The target was a peptidase from a Candidatus Saccharibacteria bacterium.

Target sequence: MIGKILIGRVEKIAFPDLGGNILHARIDTGAKTSSIWASETEEVDAGLRVRFMAPGHDVYEDEIIFPHYDRVCISSSMGHKQLRYRIKMPIVMQKRRIMATFTLADRSSQTYPVLIGRSTLHGKFIVDVQLGSPLVEAEKRRLKELQAHIKEEHI

Starting minibinder: NEEEEEDEEEREELLRLLRAKEKEFDKLARELFKDSREYYESFRPGGSSDSGDDDDDSDVEEVDEELYDKFMAAGDEIEELKALL

The predicted pose of the binder on its target:
Amino acid sequence: MIGKILIGRVEKIAFPDLGGNILHARIDTGAKTSSIWASETEEVDAGLRVRFMAPGHDVYEDEIIFPHYDRVCISSSMGHKQLRYRIKMPIVMQKRRIMATFTLADRSSQTYPVLIGRSTLHGKFIVDVQLGSPLVEAEKRRLKELQAHIKEEHI
Amino acid sequence: NEEEEEDEEEREELLRLLRAKEKEFDKLARELFKDSREYYESFRPGGSSDSGDDDDDSDVEEVDEELYDKFMAAGDEIEELKALL
């Protein structure tokens, strides 16, 4: 396939609208639509107010209001249906800028805060599972601390 | 104790380096993504429909490779500095 870029099972993704912050993403050919961890969502007059990640992460500190959003029904592997907010944001992955669609999800128990699905990969990338940019130990520790903080707040 | 004072001075120096690198990262991000608002505005989602089965995320553009490499390297250095703190 001419023009397709080889990527791995985990990639670093820059988010221009999140201050250019870089998040790790699981590349998941089993998922149709990409998703990103958002801990707060609220419909307001100007749109959907969102905070990504969780308290303690730099990205969380700056809320964003999306003037355009919708809701989609997402089926889990267990057959349960959820209604999720869906937004679009530019991303940069492997030097390519993509206007990507994300559902907003609770990924507080997941290894990676971002999941990239087939709609983002289609026609643009080939996945080689031998490649990738997994979290290093320091990053894993910080993510686990962030996730533990969220669980303490729910107690 | 002399060791605790040295550790605190090292931590303060690491924080200064981290803040300086974060400013560099922000400058690189602003330059690398300077046209992102216009790009994002041209792809604003419609309010009425989304035929996700056939649609892919589209309109792929390559970014400035040298600027991207510097930006990603600055991000890596920020993570390295955070690991020392």
């Amino acid at each position: 396939m001419i023009g397709k870029i080889l990527i791995g099972r985990v990639e670093k993704i820059a988010f221009p609208d999140l201050g250019g912050n870089i998040l790790h993403a699981r590349i998941d050919t089993g998922a149709k639509t990409s998703s990103i961890w958002a801990s707060e969502t609220e419909e307001v007059d100007a749109g959907l107010r969102v905070r990504f990640m969780a308290p303690g992460h730099d990205v969380y500190e700056d809320e964003i209001i999306f003037p355009h959003y919708d809701r989609v029904c997402i089926s889990s592997s267990m057959g349960h249906k959820q209604l999720r907010y869906r937004i679009k944001m530019p991303i940069v992955m492997q030097k390519r800028r993509i206007m990507a669609t994300f559902t907003l999800a609770d990924r507080s128990s997941q290894t990676y805060p971002v999941l990239i699905g087939r709609s983002t990969l289609h026609g643009k990338f080939i996945v080689d599972v031998q490649l990738g940019s997994p979290l290093v130990e320091a990053e894993k520790r910080r993510l686990k601390e962030l996730q533990a903080h969220i669980k303490e707040e729910h107690i | 104790n002399e060791e605790e004072e040295e550790d605190e001075e090292e931590r303060e120096e690491l924080l200064r380096l981290l803040r300086a690198k974060e400013k560099e990262f922000d400058k690189l991000a602003r330059e690398l993504f300077k046209d992102s608002r216009e790009y994002y505005e041209s792809f604003r989602p419609g309010g009425s429909s989304d035929s996700g089965d056939d649609d892919d995320d589209s309109d792929v553009e390559e970014v400035d490779e040298e600027l991207y490499d510097k930006f990603m390297a600055a991000g890596d250095e920020i993570e390295e500095l955070k690991a020392l703190l």

All the effects described here were judged at the binding interface of computationally predicted structures, and none was measured.

## Trial 1: Position 68

The binder mutation p.Tyr68Glu was predicted to diminish binding. Tyr68, in helix 3, had rested against the target's Val92 and Lys95. Glutamate still touched both, adding a salt bridge to Lys95 and hydrogen bonds to the backbone of Gln94 and Lys95. Those polar gains apparently did not make up for the ring, which offers a broader nonpolar surface. The starting design remained the parent.

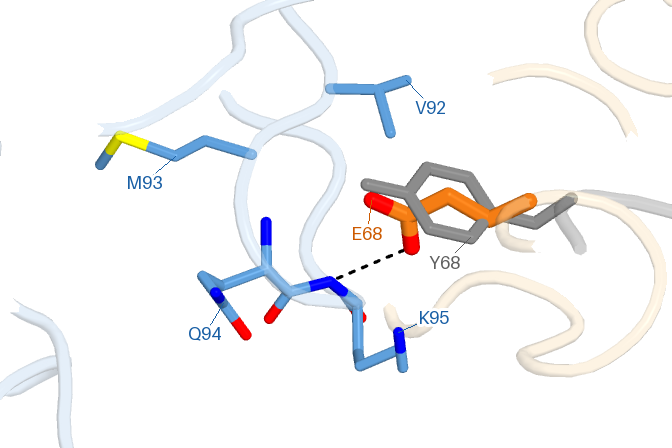
Binder mutation p.Tyr68Glu beside target Val92, Met93, Gln94 and Lys95, with the old side chain in gray, the new one in orange and target residues in blue. The close-ups each come from a single predicted structure, whose polar contacts are dashed; the discussion ignores those that don't recur across predictions.

## Trial 2: Position 59

With p.Asp59Tyr, predicted affinity rose. Asp59, in the binder's strand, had only grazed target Arg97, whereas tyrosine settled against Ile2, Arg96 and Lys124. Arginine and lysine have long aliphatic stems that can support an aromatic ring, which probably explains the gain. This variant became the parent.

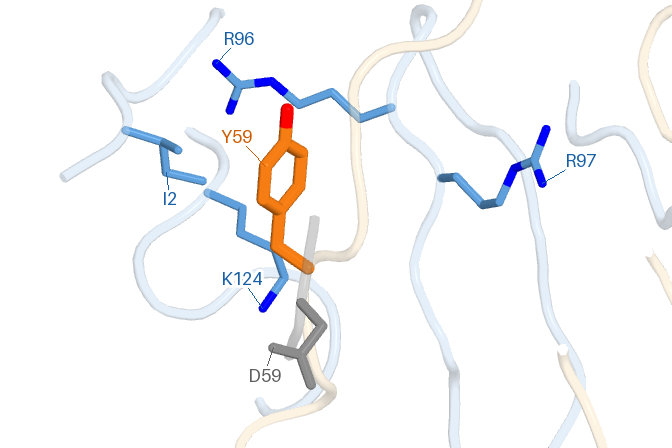
Mutation p.Asp59Tyr with target Ile2, Arg96, Arg97 and Lys124.

## Trial 3: Position 58

The mutation p.Ser58Gly left predicted affinity essentially unchanged. Ser58, in the strand, had shared a backbone hydrogen bond with target Met99, while glycine made no lasting contact. The design seemed to tolerate that loss in this setting, but the parent was kept.

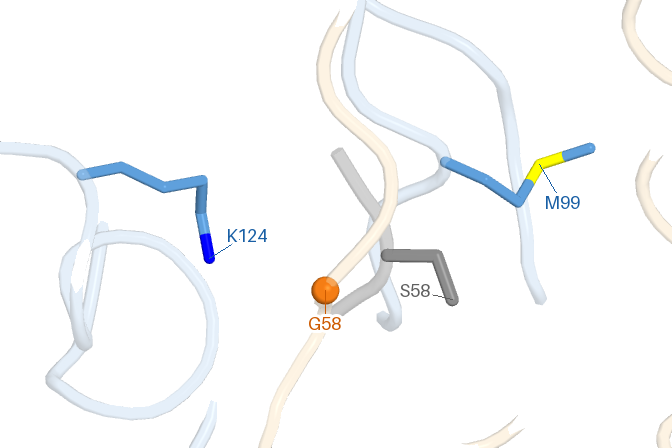
Mutation p.Ser58Gly with target Met99 and Lys124.

## Trial 4: Positions 25 and 65

Combining p.Phe25Leu + p.Glu65Ala made little difference to predicted affinity. In helix 1, leucine gave up the contacts Phe25 had made with target Gly20 and Ile22. In helix 3, alanine still touched target Lys95 but could not form the salt bridge of Glu65. Neither interaction appeared essential, and neither mutation was carried forward.

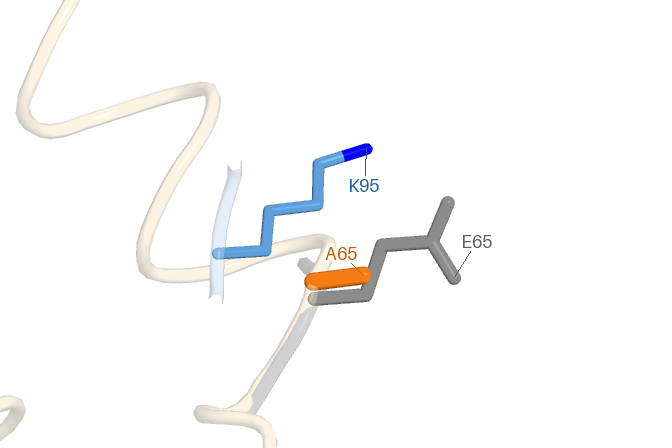
Mutation p.Glu65Ala with target Lys95.

## Trial 5: Positions 25 and 54

Predicted affinity held steady with p.Phe25Ser + p.Asp54Ser. Serine at 25, like leucine, lost touch with target Gly20 and Ile22, again suggesting that this ring contributed little. The binder's loop residue Asp54 had only brushed target His122, so its replacement had little contact to lose. The parent stayed in place.

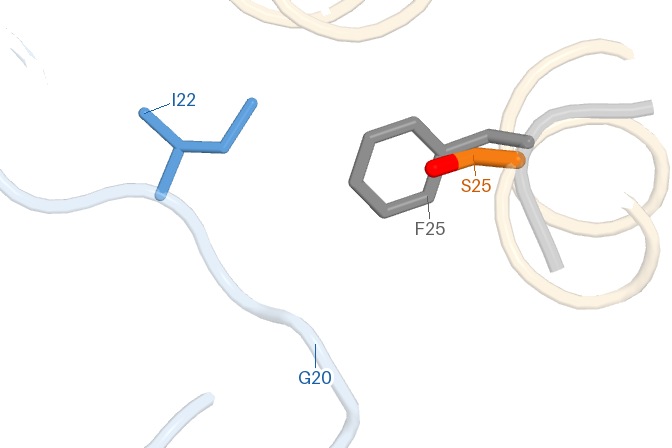
Mutation p.Phe25Ser with target Gly20 and Ile22.

## Trial 6: Positions 55 and 79

For p.Asp55Glu + p.Glu79Gly, predicted affinity was about that of the parent. The longer loop side chain at 55 remained peripheral, skimming target Lys32 as well as Ser119. Glycine at 79, in helix 3, removed a salt bridge to target Arg142 but also a like-charge approach to Glu139, and those effects may have cancelled. The pair was not retained.

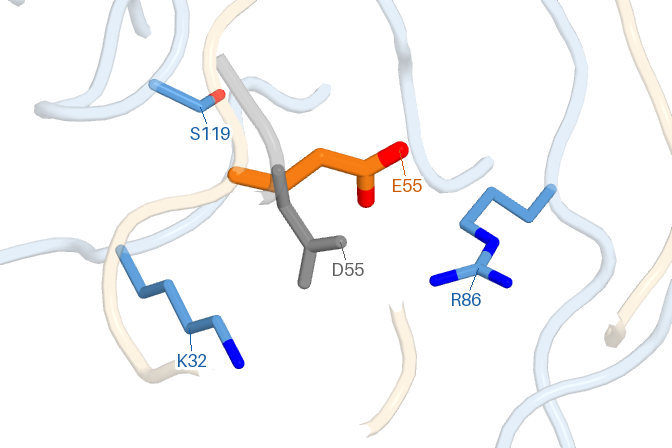
Mutation p.Asp55Glu with target Lys32, Arg86 and Ser119.

## Trial 7: Positions 39 and 63

With p.Tyr39Glu + p.Val63Lys, predicted affinity fell sharply. Tyr39, in helix 2, had leaned on target Met99. Val63, just past the strand, had nestled among target Val92, Lys95 and Arg97, with a backbone hydrogen bond to Lys95. The variant could not be placed reliably on the target, so its contacts were unknown. A lysine between basic residues is a plausible liability, but either mutation could have been responsible, and both were discarded.

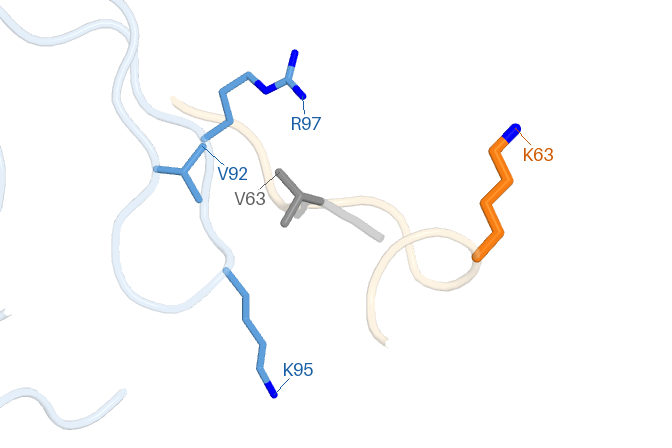
Mutation p.Val63Lys, with the variant laid onto the parent's pose, beside target Val92, Lys95 and Arg97.

## Trial 8: Positions 25 and 33

The pair p.Phe25Tyr + p.Phe33Tyr was predicted to diminish binding. Both helix 1 rings kept their target neighbours: Gly20 and Ile22 for residue 25, and Ala14, Pro16, Gly20 and Val92 for residue 33. Tyr25 even added a hydrogen bond to the Gly20 backbone. The contacts did not account for the decline, though burying a hydroxyl in the nonpolar patch around residue 33 may have been costly. The parent kept both phenylalanines.

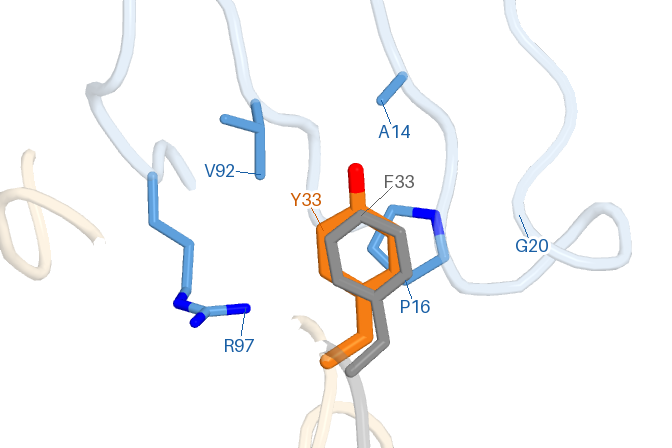
Mutation p.Phe33Tyr with target Ala14, Pro16, Gly20, Val92 and Arg97.

## Trial 9: Positions 40 and 61

Predicted affinity was higher with p.Tyr40Trp + p.Glu61Asp. In the parent, Tyr40 of helix 2 had touched target Asp17 and Phe66 and hydrogen-bonded to Asp17. Tryptophan lay instead against Pro90 and Met99, nonpolar partners well suited to an indole. In the strand, Asp61 preserved the backbone hydrogen bond, packing and salt bridge that glutamate had made with target Arg97. The contacts changed more at 40, but neither mutation was tested alone. Both passed into the new parent.

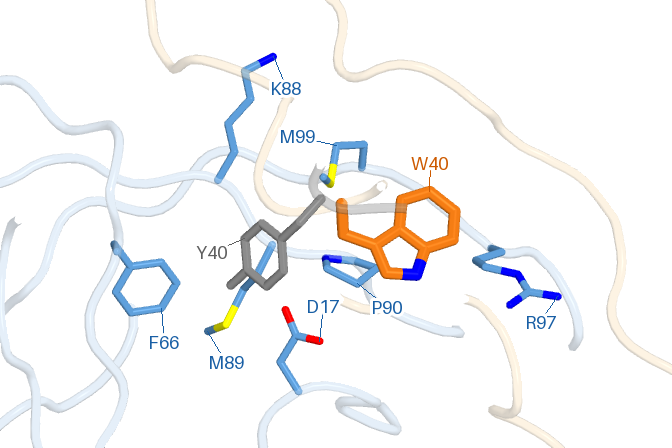
Mutation p.Tyr40Trp with target Asp17, Phe66, Lys88, Met89, Pro90, Arg97 and Met99.

## Trial 10: Positions 61 and 62

A steep fall in predicted affinity followed p.Asp61Pro + p.Glu62Tyr. Proline lost all the interactions of Asp61 with target Arg97; it has neither a charge nor a backbone NH to donate, and it fits poorly in a paired strand. Tyr62 merely skirted target Lys95 and Arg97, forfeiting the salt bridge of Glu62 to Arg96. Together they probably loosened the strand's hold, and the parent was unchanged.

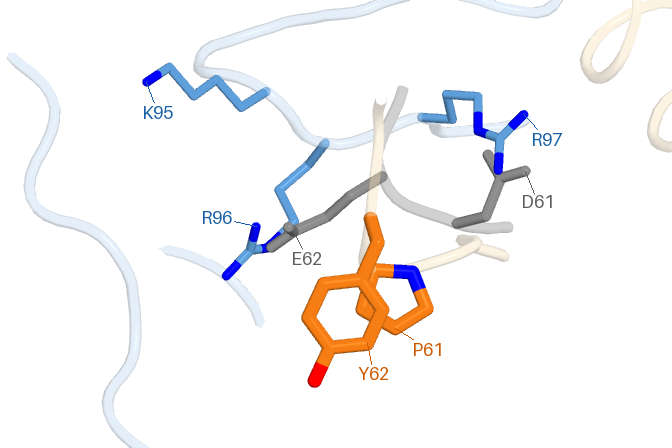
Mutations p.Asp61Pro + p.Glu62Tyr with target Lys95, Arg96 and Arg97.

## Trial 11: Positions 65 and 84

Introducing p.Glu65Lys + p.Leu84Asp had no appreciable effect on predicted affinity. Lys65 still lay against target Lys95, without the salt bridge, and residue 84, near the end of helix 3, had no stable target contact in either form. As with alanine, the charge pair at 65 looked dispensable. The variant was set aside.

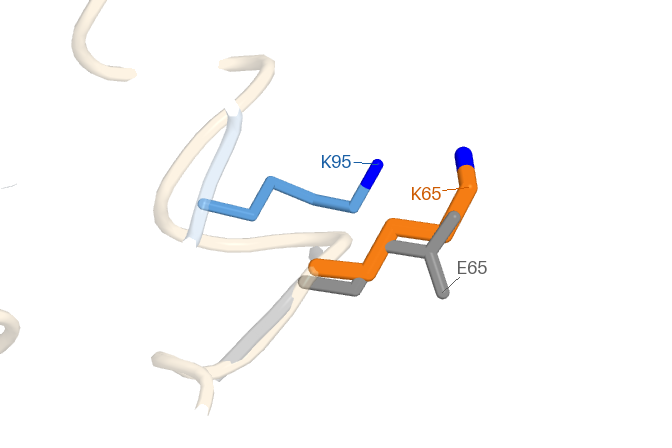
Mutation p.Glu65Lys with target Lys95.

## Trial 12: Position 71

Predicted affinity was lower with p.Phe71Asn. From helix 3, Phe71 had covered target Ala14 and Ile22, whereas asparagine scarcely reached Gly20 and Ile22. A small polar amide was presumably a poor substitute for a ring on this hydrophobic surface. Phe71 stayed in the parent.

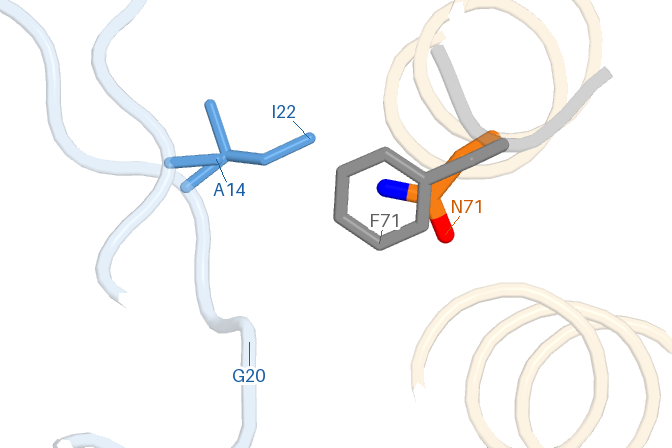
Mutation p.Phe71Asn with target Ala14, Gly20 and Ile22.

## Trial 13: Positions 41 and 62

With p.Glu41Asp + p.Glu62Arg, predicted affinity fell. Residue 41, in helix 2, made no persistent target contact before or after. At 62, a salt bridge to target Arg96 gave way to two positive charges close together, and the binder's Tyr59 also lost contact with target Ile2. The charge reversal was the likelier cause, although it was not isolated. Neither mutation was kept.

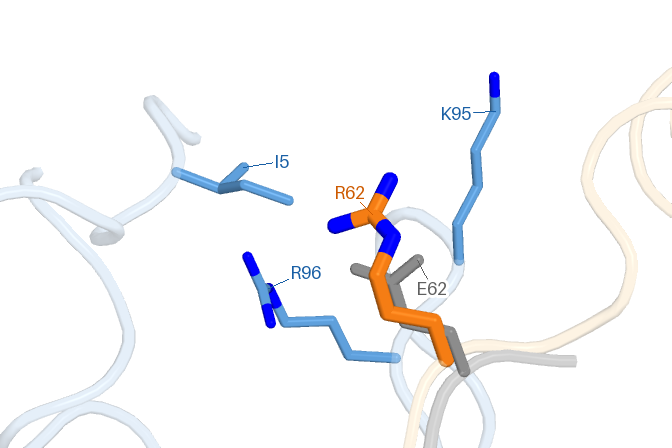
Mutation p.Glu62Arg with target Ile5, Lys95 and Arg96.

## Trial 14: Positions 53 and 75

The combination p.Asp53Met + p.Gly75Phe was predicted to boost binding. Asp53, in the long loop, had made no lasting contact, but methionine stretched along target Arg86, Ile87 and Lys88. Gly75, in helix 3, had hardly reached target Ile22, while phenylalanine lay across Lys12, Ile22 and His24. The binder's Arg44 also gained a salt bridge to target Asp17 and contact with Pro90. Both new side chains covered additional target surface, so either or both may have helped. This design became the parent.

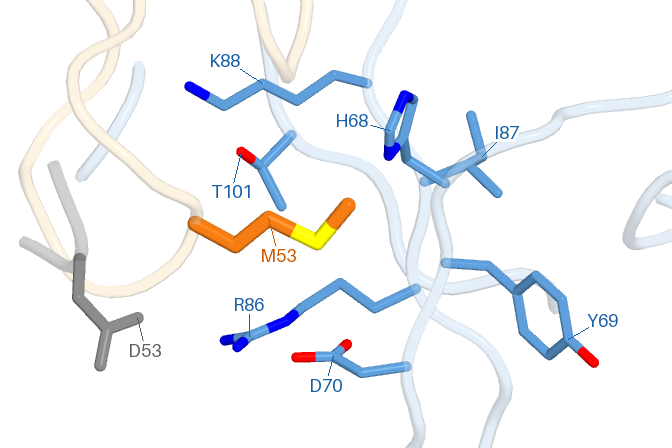
Mutation p.Asp53Met, with the old binder laid onto the new pose, beside target His68, Tyr69, Asp70, Arg86, Ile87, Lys88 and Thr101.

## Trial 15: Positions 44 and 61

Predicted affinity was much lower with p.Arg44Tyr + p.Asp61Glu. Tyrosine at loop position 44 kept the contacts with target Pro90 and Met99 but replaced the salt bridge to Asp17 with a hydrogen bond. Glu61 kept its backbone bond and packing with target Arg97 but lost the salt bridge. The weakened charge pairing may explain the drop, though glutamate had formed that bridge in earlier parents and was not inherently unsuitable. The pair was dropped.

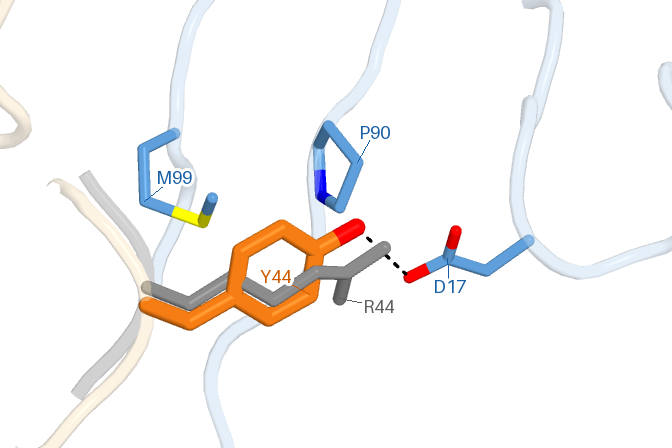
Mutation p.Arg44Tyr with target Asp17, Pro90 and Met99.

## Trial 16: Positions 65 and 71

The mutations p.Glu65Tyr + p.Phe71Gly were predicted to diminish binding severely. No dependable binding pose emerged, leaving nothing to compare with the parent's Glu65 against target Lys95 or its Phe71 against Ala14 and Ile22. Since position 65 had tolerated alanine and lysine, suspicion fell mainly on glycine, which removes the ring and tends to destabilize helices. The parent was retained.

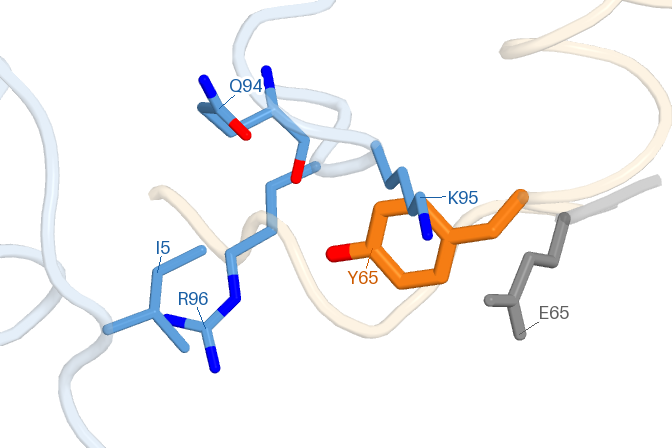
Mutation p.Glu65Tyr, with the variant laid onto the parent's pose, beside target Ile5, Gln94, Lys95 and Arg96.

## Trial 17: Positions 61 and 72

Predicted affinity fell a long way with p.Asp61Tyr + p.Met72Glu. Tyr61 retained the backbone bond and packing with target Arg97, but no salt bridge. In helix 3, Met72 had touched target Lys12 and Ile22; glutamate formed a salt bridge with Lys12 but abandoned Ile22. The binder also shifted on the target, and its Arg44 parted from target Asp17. The new charge pair apparently could not offset these losses, and the variant went no further.

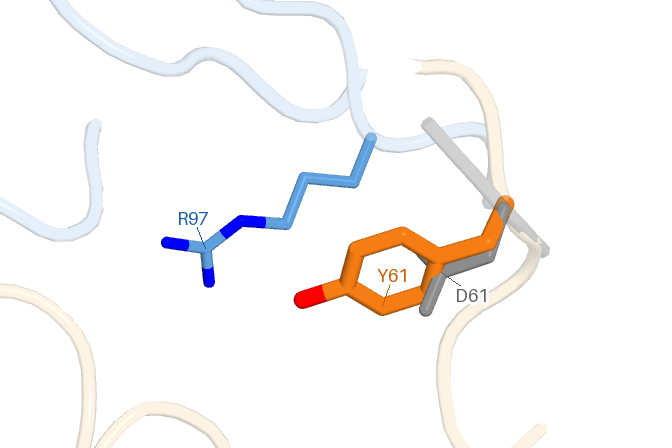
Mutation p.Asp61Tyr with target Arg97.

## Trial 18: Position 58

When p.Ser58Gly was made in the current parent, predicted affinity was far lower. This time glycine kept the backbone hydrogen bond to target Met99, so the contacts did not explain the result. The same mutation had been neutral in trial 3, a warning that tolerance in one background need not carry over to another. Ser58 was kept.

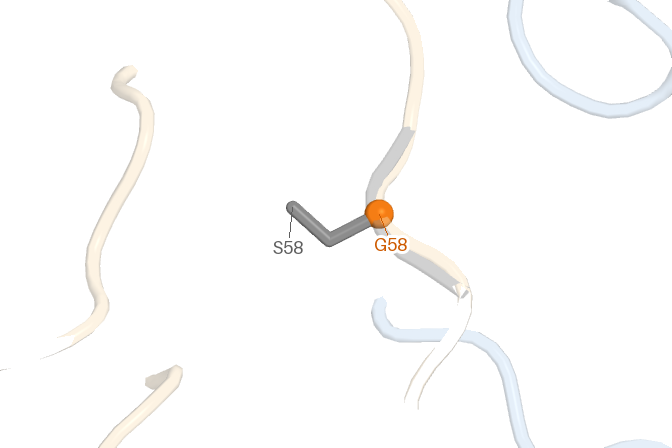
Mutation p.Ser58Gly, with no target residue close enough to be drawn.

## Trial 19: Positions 56 and 60

With p.Asp56Asn + p.Val60Asp, predicted affinity fell steeply. In the loop, Asn56 still touched target His122 but lacked the hydrogen bond made by aspartate. Val60 had packed against target Arg97 and Ile98 and shared a backbone hydrogen bond with Arg97; aspartate exchanged all this for a salt bridge to Arg96. Valine favors strands and aspartate does not, so weaker strand pairing was a reasonable explanation, though the change at 56 may have contributed. The parent stood.

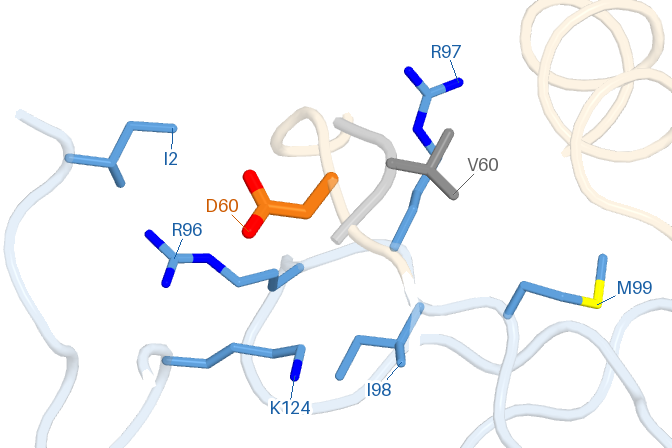
Mutation p.Val60Asp with target Ile2, Arg96, Arg97, Ile98, Met99 and Lys124.

## The overall best design

The best design came from trial 14 and carried p.Tyr40Trp + p.Asp53Met + p.Asp59Tyr + p.Glu61Asp + p.Gly75Phe. Its predicted affinity was far higher than that of the start, and its interface was modelled with confidence.

Final sequence: NEEEEEDEEEREELLRLLRAKEKEFDKLARELFKDSREYWESFRPGGSSDSGMDDDDSYVDEVDEELYDKFMAAFDEIEELKALL

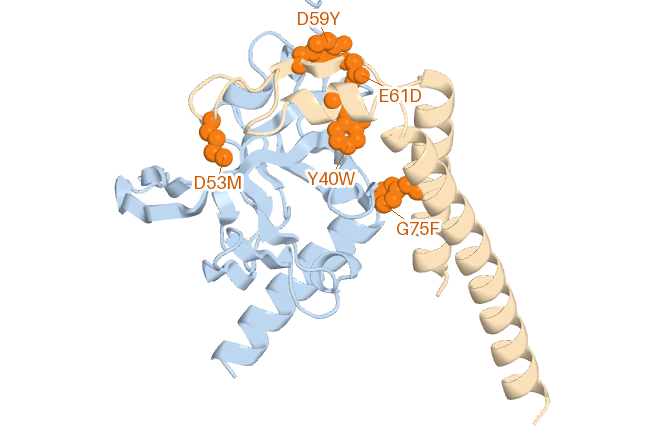
The whole final complex, with the target in pale blue, the binder in pale orange and side chains that differ from the start as orange spheres.

The predictions favored a binder whose residues 58 to 63 paired, backbone to backbone, with the target's Lys95 to Met99. That segment did best with serine at 58, an aromatic ring at 59, valines at 60 and 63, and acids at 61 and 62 facing target Arg97 and Arg96. Just before it, binder Asp56 and Asp57 hydrogen-bonded to target His122, Thr101 and Thr120, although Asp57 was never varied.

Around the strand, the predictions favored large side chains with ample nonpolar surface. Binder Phe71, Met72 and Phe75 converged on target Ile22, Phe33 and Tyr68 met Val92, Trp40 met Pro90, and Met53 ran along Arg86 to Lys88. Binder Arg44 supplied a charge opposite target Asp17. Positions 25 and 65 were comparatively forgiving.

The changes to avoid, by these predictions, were proline or glycine in the strand, positive charges at 62 or 63, and small or polar replacements for the hydrophobic anchors, bearing in mind that many were tested only in pairs. Even on this lysine- and arginine-rich surface, designs that traded nonpolar packing for a new salt bridge had lower predicted affinity.